The site on this target sets a mixed chemical problem. Its strands present aliphatic side chains such as isoleucine, leucine and valine, and a phenylalanine stands in a neighbouring loop. Close by lie acidic aspartates, along with backbone groups that can form hydrogen bonds. A binder therefore has to offer greasy surface, positive charge and polar groups, each in the right place. The target is the BppU N-terminal domain-containing protein from a bacterium, and the binder is a minibinder of 76 residues built mainly from helices. The structures, and the rankings of predicted binding drawn from them, were all computed; nothing here was measured at the bench.

Target sequence: MTITEKQLGQARENSTNAVSVYSPGASTNTIIKTIVLCNTSGASATYRLFCDDNGTTYTEVTALAWDVVLPADSVVQIDGFITMNDATGNFAYRSSVANAITITLFGAEIT

Starting binder sequence: GYEERKREFFRLLREFLRDLRQLERFIEEVKREGITEDEMFDLLLDFQAEQLGPGFRKNRDRRRRQFDKVLLPYWQ

The first step made a single change, Leu44 to Ser, in the binder's helix 3. The design ranked higher in predicted binding and became the best design so far. Leu44 had rested against the target's Phe81, and Ser44 still touched it. Two hydrogen bonds appeared nearby: one from the Gln48 side chain to the backbone of the target's Ile82, and one from the backbone of the binder's Phe67 to the target's Thr83. The smaller, polar serine may simply have suited a place where these polar contacts could form.

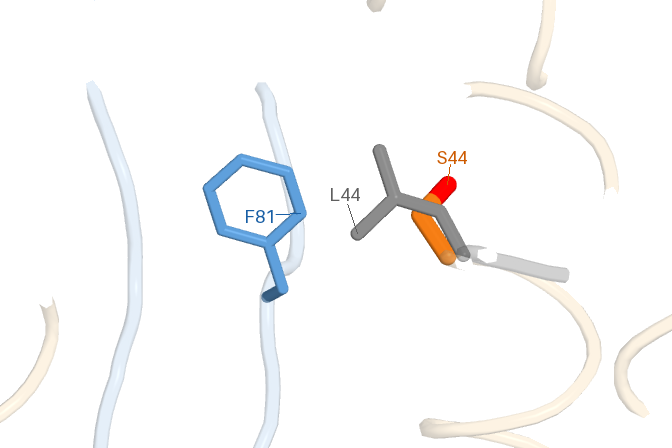
Binder change Leu44 to Ser, with the old side chain in gray, the new one in orange and the target's Phe81 in blue. Each close-up shows one of several predicted models, with close polar atoms joined by dashes; some don't hold up in repeat predictions, and the text doesn't count them.

The second step combined Ser44 to Ala with Gln51 to Leu, both in helix 3. It ranked far lower, so Ser44 and Gln51 were kept. Ala44 still met the target's Phe81, while Leu51 touched Ile78 as well as the Asp79 that Gln51 had already contacted. The Gln48 hydrogen bond to the backbone of Ile82 was lost. A likely factor is that both changes removed polarity, one of them beside a charged aspartate, but the two effects cannot be separated.

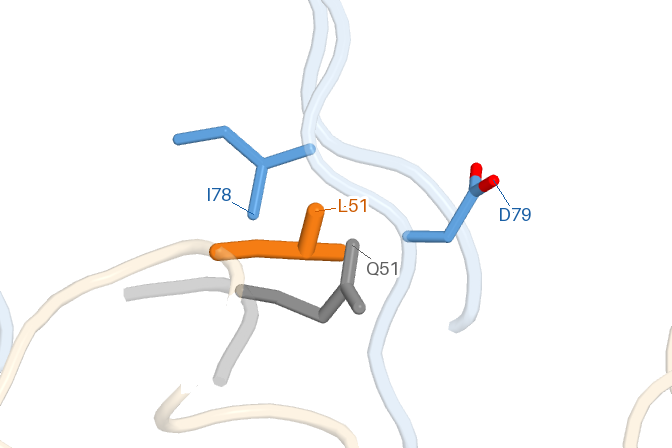
Binder change Gln51 to Leu, shown with the target's Ile78 and Asp79.

The third step brought together Ser44 to Ile and Leu52 to Trp in helix 3, and Phe56 to Ile in helix 4. It ranked about the same, and the best design so far stood. Leu52 had touched only the target's Ile78; Trp52 reached Ile35, Leu49, Leu64, Gly80 and Ile82 too. Ile56 kept Leu64 but let go of Ile82, and Gln48 lost its contacts with Gly80 and Phe81 and its hydrogen bond to Ile82. The added greasy contact may have been offset by these losses.

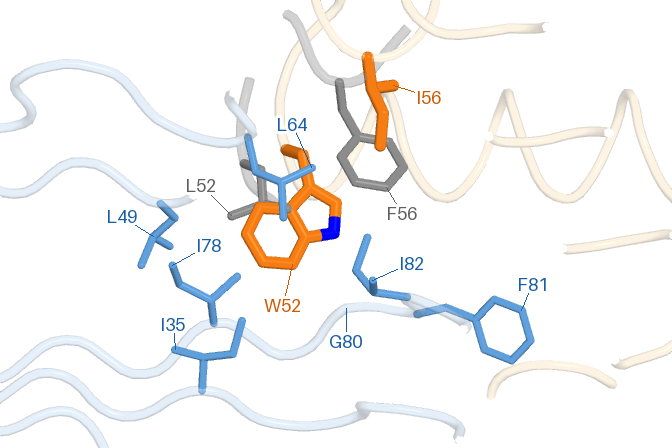
Binder changes Leu52 to Trp and Phe56 to Ile, shown with the target's Ile35, Leu49, Leu64, Ile78, Gly80, Phe81 and Ile82.

In the fourth step, Lys6 to Arg in helix 1 left the ranking essentially unchanged, and it was not carried forward. Neither side chain had a steady contact with the target, and both are positively charged, so little difference would be expected. Elsewhere, Glu24 gained a contact with the target's Met1 and Gln66 lost one with Thr83.

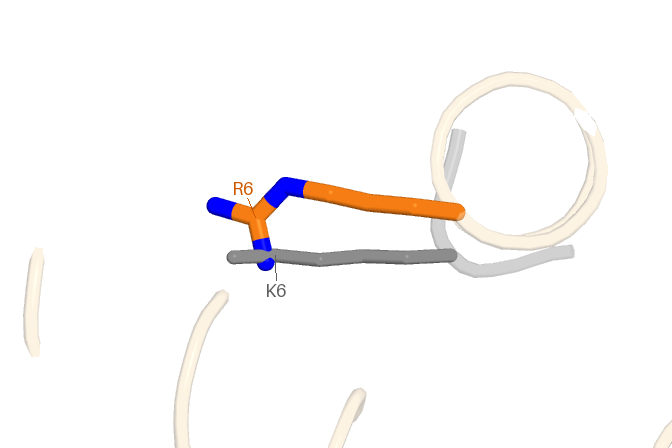
Binder change Lys6 to Arg, with no target residue close enough to be drawn.

The fifth step made three changes in helix 4: Arg62 to Thr, Arg65 to Gln and Phe67 to Leu. The result ranked lower, and all three were dropped. Arg62 had formed salt bridges with the target's Asp52 and Asp53, and Arg65 had formed one with Asp53; neither replacement kept a steady contact. Leu67 touched Phe81 and Thr83, but the backbone hydrogen bond to Thr83 was gone. Losing two positive charges opposite acidic residues probably hurt, though Phe67 changed at the same time.

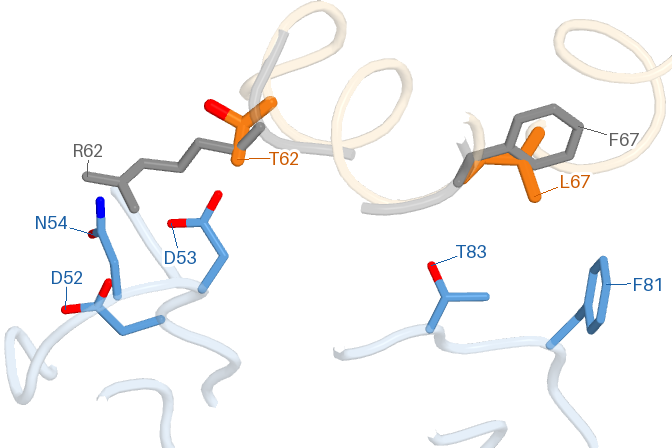
Binder changes Arg62 to Thr and Phe67 to Leu, shown with the target's Asp52, Asp53, Asn54, Phe81 and Thr83.

The sixth step paired Phe9 to Tyr in helix 1 with Gly55 to Asn at helix 4. This pair ranked higher, and both changes passed into the best design so far. Phe9 had no steady contact with the target, and Tyr9 only grazed Phe81. Gly55 had brushed Ala63; Asn55 made light contact with Ala63, Leu64 and Trp66. Contacts this faint do not really explain the gain, and nothing shows which change mattered more.

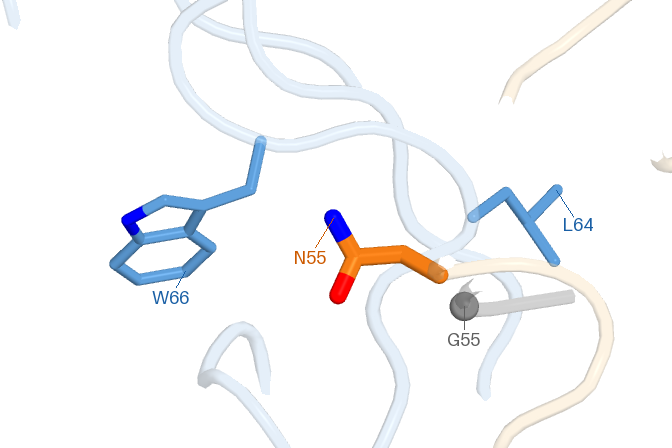
Binder change Gly55 to Asn, shown with the target's Leu64 and Trp66.

The seventh step joined Arg11 to Asp in helix 1, Glu28 to Arg in helix 2 and Phe47 to Tyr in helix 3. It ranked lower, leaving the best design so far as it was. Positions 11 and 28 had no steady target contact before or after. At position 47, phenylalanine had rested against the target's Asp79, whereas tyrosine sat against Gly80. Some neighbours even gained contacts, Gln48 with Ile82 among them, so the contacts give no clear reason for the drop.

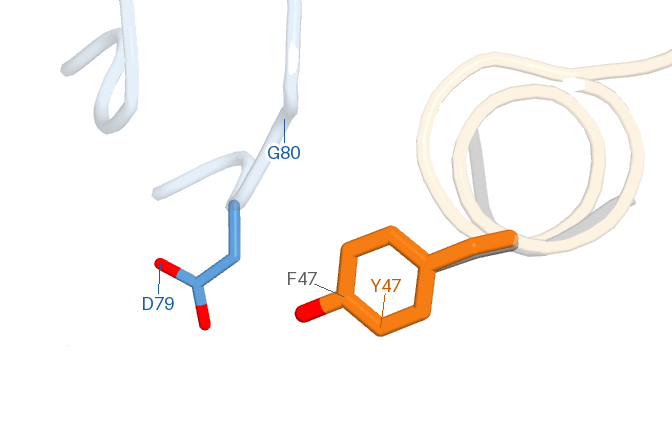
Binder change Phe47 to Tyr, shown with the target's Asp79 and Gly80.

In the eighth step, helix 3 took Phe47 to His, Gln48 to Met and Leu52 to Ile together. The combination ranked lower and was set aside. His47 formed a hydrogen bond to the backbone of the target's Asp79, and Ile52 touched Leu64 and Ala65 as well as Ile78. Met48 still lay against Gly80 and Phe81 and also touched Ile82, but it could not replace the glutamine's side-chain hydrogen bonds to the backbones of Phe81 and Ile82. That loss is a plausible cause. Contacts from Phe16 and Leu20 to the target's Ile31 disappeared as well.

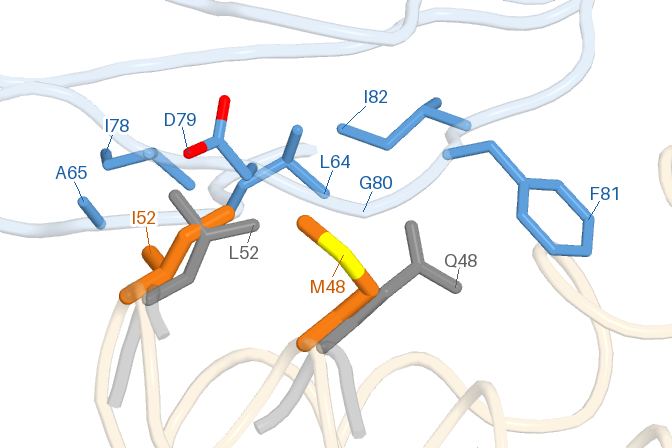
Binder changes Leu52 to Ile and Gln48 to Met, shown with the target's Leu64, Ala65, Ile78, Asp79, Gly80, Phe81 and Ile82.

The ninth step made the changes Leu13 to Phe in helix 1, Phe26 to Leu in helix 2 and Asn55 to Gly in helix 4. It ranked far lower, and none was kept. Phe13 held the target's Phe81 and added Gly80, but Leu26 no longer reached Phe81, and Gly55 lost the light contacts of Asn55. Phe16 and Leu20 also came away from Ile31. The missing aromatic contact at position 26 may have contributed, though three changes made at once leave the cause open.

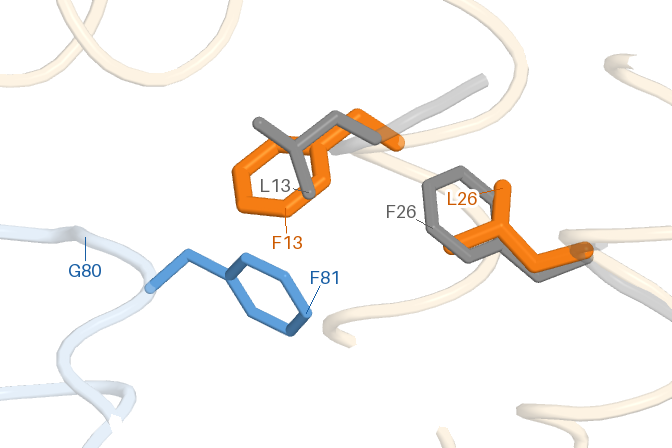
Binder changes Leu13 to Phe and Phe26 to Leu, shown with the target's Gly80 and Phe81.

The tenth step tested Phe47 to Tyr by itself. It ranked lower, and Phe47 remained. As in the earlier combination, the side chain's contact moved from the target's Asp79 to Gly80. In this setting the added hydroxyl brought no listed hydrogen bond, which may be why it did not pay for itself.

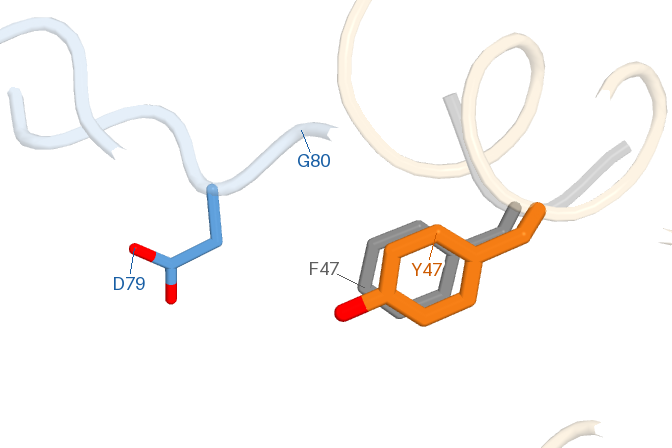
Binder change Phe47 to Tyr on its own, shown with the target's Asp79 and Gly80.

The eleventh step returned to helix 3 with Ser44 to Phe. It ranked far lower, so serine stayed. Phe44 still touched the target's Phe81, but the Gln48 hydrogen bond to the backbone of Ile82 and the Phe67 backbone hydrogen bond to Thr83 both vanished. The bulk of phenylalanine probably disturbed this polar arrangement.

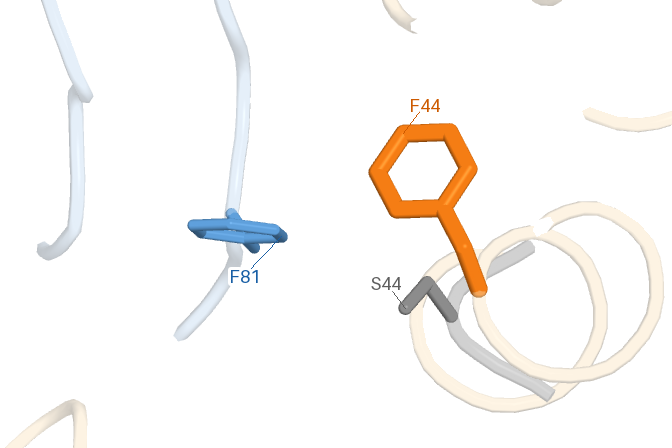
Binder change Ser44 to Phe, shown with the target's Phe81.

The twelfth step changed Leu52 to Phe in helix 3. It ranked higher and was carried forward in the best design so far. Leu52 had met only Ile78 on the target; Phe52 met Ile35, Leu49, Ile78 and Ile82. A larger, wholly nonpolar ring suits this aliphatic patch, which is the likely reason for the gain.

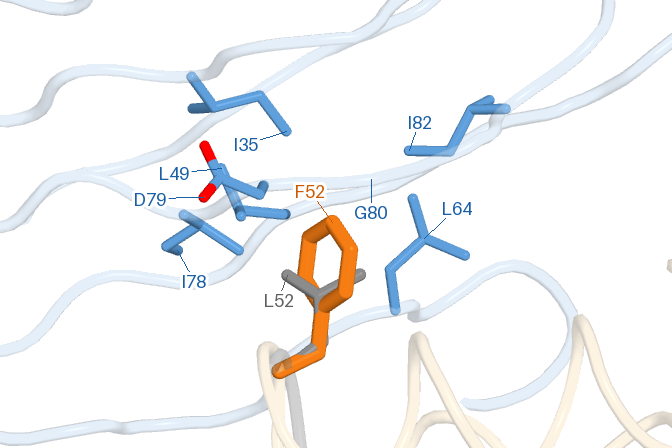
Binder change Leu52 to Phe, shown with the target's Ile35, Leu49, Leu64, Ile78, Asp79, Gly80 and Ile82.

The thirteenth step was Gln66 to Leu in helix 4. It ranked lower, and glutamine was retained. The listed contacts were the same for both residues: each touched the target's Asp53, and each made a hydrogen bond from its own backbone to Thr83. What changed was the character of the side chain, and a greasy leucine is probably a poorer neighbour for a charged aspartate.

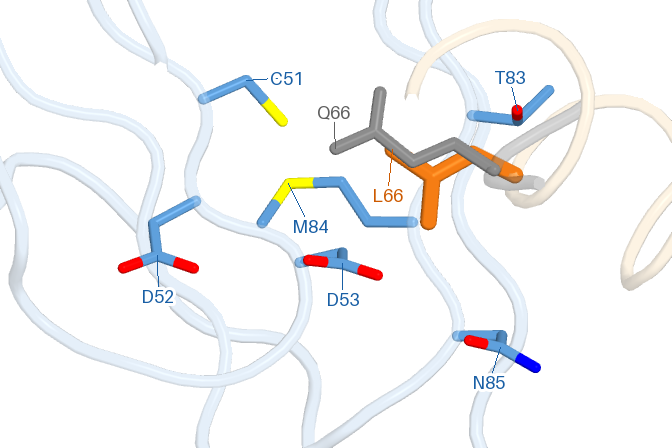
Binder change Gln66 to Leu, shown with the target's Cys51, Asp52, Asp53, Thr83, Met84 and Asn85.

The fourteenth step combined Glu37 to Tyr and Phe47 to Tyr in helix 3 with Leu71 to Ile in helix 4. Together they ranked higher, and all three entered the best design so far. Tyr37 had no steady target contact, just like Glu37. Tyr47 now rested against the target's Asp79, which Phe47 had only grazed, and Ile71 kept Leu71's contacts with Phe81 and Thr83. Asn59 gained a contact with Leu64, and Phe67 one with Phe81. Tyrosine at 47 had ranked lower alone, when position 52 was still leucine, so its effect may depend on its surroundings; the credit cannot be assigned.

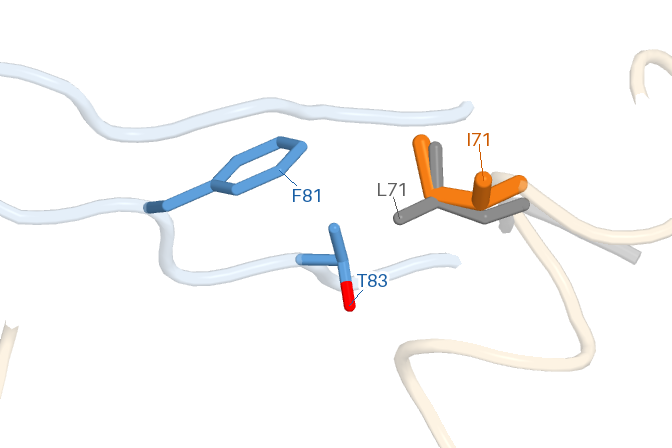
Binder change Leu71 to Ile, shown with the target's Phe81 and Thr83.

The fifteenth step paired Phe52 to Tyr in helix 3 with Tyr74 to Lys in helix 4. It ranked far lower, and both original residues stayed. Tyr52 touched the same five target residues as Phe52 (Ile35, Leu49, Leu64, Ile78 and Ile82), and Lys74 still met Met1. Putting a polar hydroxyl among aliphatic side chains may have been costly, but the lysine change came with it. Contacts from Leu23 to Ile3, Asn59 to Leu64 and Arg62 to Asp53 were also lost.

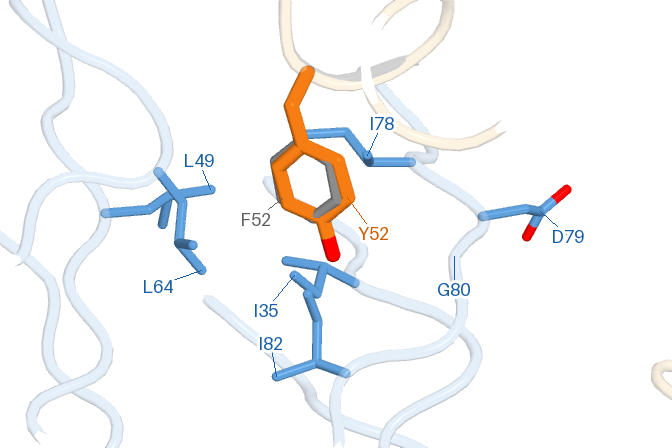
Binder change Phe52 to Tyr, shown with the target's Ile35, Leu49, Leu64, Ile78, Asp79, Gly80 and Ile82.

The sixteenth step made Val70 to Thr and Pro73 to Glu, both in helix 4. The ranking barely moved, and neither change was adopted. Val70 had touched the target's Asn29 and Thr83; Thr70 kept Thr83 and formed a hydrogen bond with Asn85. Position 73 had no steady contact either way. The new polar contact may have balanced the loss of Asn29, along with lost contacts from Arg62 to Asp53 and Ile71 to Thr83.

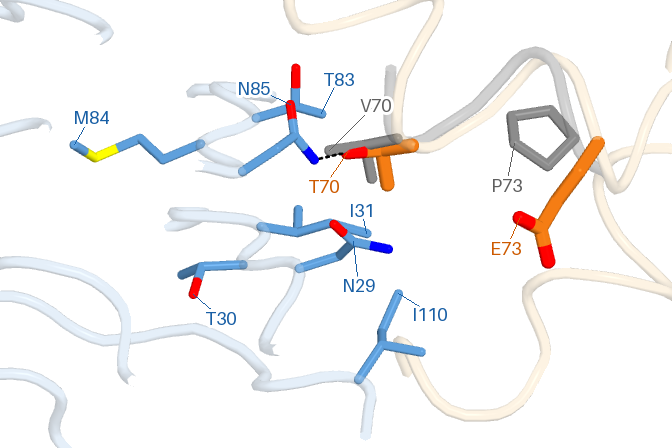
Binder changes Val70 to Thr and Pro73 to Glu, shown with the target's Asn29, Thr30, Ile31, Thr83, Met84, Asn85 and Ile110.

The seventeenth step enlarged a helix 4 side chain, Phe56 to Trp. It ranked lower, and phenylalanine was kept. Trp56 held the target's Leu64 and added Ile82, and Gln48 regained its hydrogen bond to the backbone of Ile82. Against that, Arg63 lost its side-chain hydrogen bond to the backbone of Thr83, and contacts from Asn59 to Leu64 and Ile71 to Thr83 disappeared. The larger ring may have displaced these neighbours.

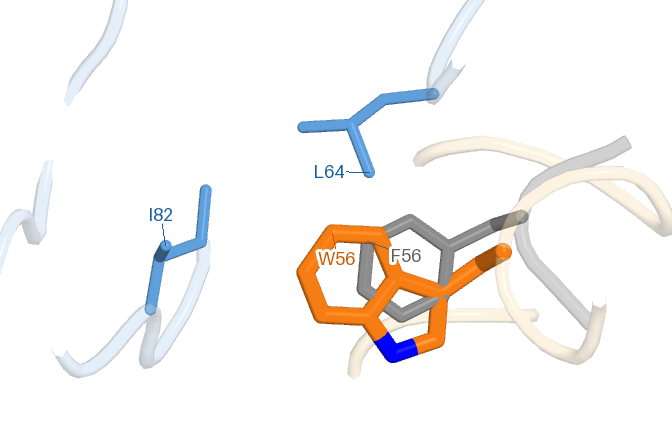
Binder change Phe56 to Trp, shown with the target's Leu64 and Ile82.

The overall best was the design reached at the fourteenth step, which ranked far higher than the starting binder in predicted binding. It carries Tyr9, Tyr37, Ser44, Tyr47, Phe52, Asn55 and Ile71.

Best binder sequence: GYEERKREYFRLLREFLRDLRQLERFIEEVKREGITYDEMFDLSLDYQAEQFGPNFRKNRDRRRRQFDKVILPYWQ

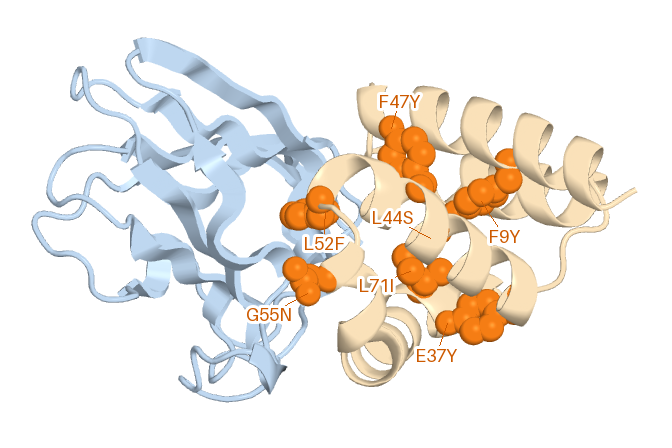
The whole final complex, with the target in pale blue, the binder in pale orange and the side chains that differ from the start as orange spheres.

Taken together, the predictions favor a binder that matches each part of this target with its own chemistry. Opposite the aliphatic patch of Ile35, Leu49, Leu64, Ile78 and Ile82, position 52 wants a large nonpolar ring: phenylalanine outranked leucine, while isoleucine, tryptophan and tyrosine brought no gain in the combinations that held them. Position 56, against Leu64, favored phenylalanine over the bulkier tryptophan. Position 44, although it faces the target's Phe81, favored a small polar serine; leucine and phenylalanine both ranked lower, and alanine fell far lower in company with another change.

Near the target's Asp52 and Asp53, the predictions favor arginine at 62 and 65, with the caution that both were replaced together alongside a third change. Glutamine at 66 is better supported, because leucine was tested there alone. Glutamine at 48 offers side-chain hydrogen bonds to the target's backbone, and glutamine at 51 sits beside Asp79; both seem worth keeping, though neither was tested in isolation. Tyrosine at 47 depended on context, and the benefits seen with Tyr9, Asn55, Tyr37 and Ile71 belong to their combinations. What to avoid is extra bulk at 44 or 56, greasy side chains beside the aspartates, and the assumption that more contacts always mean a higher rank.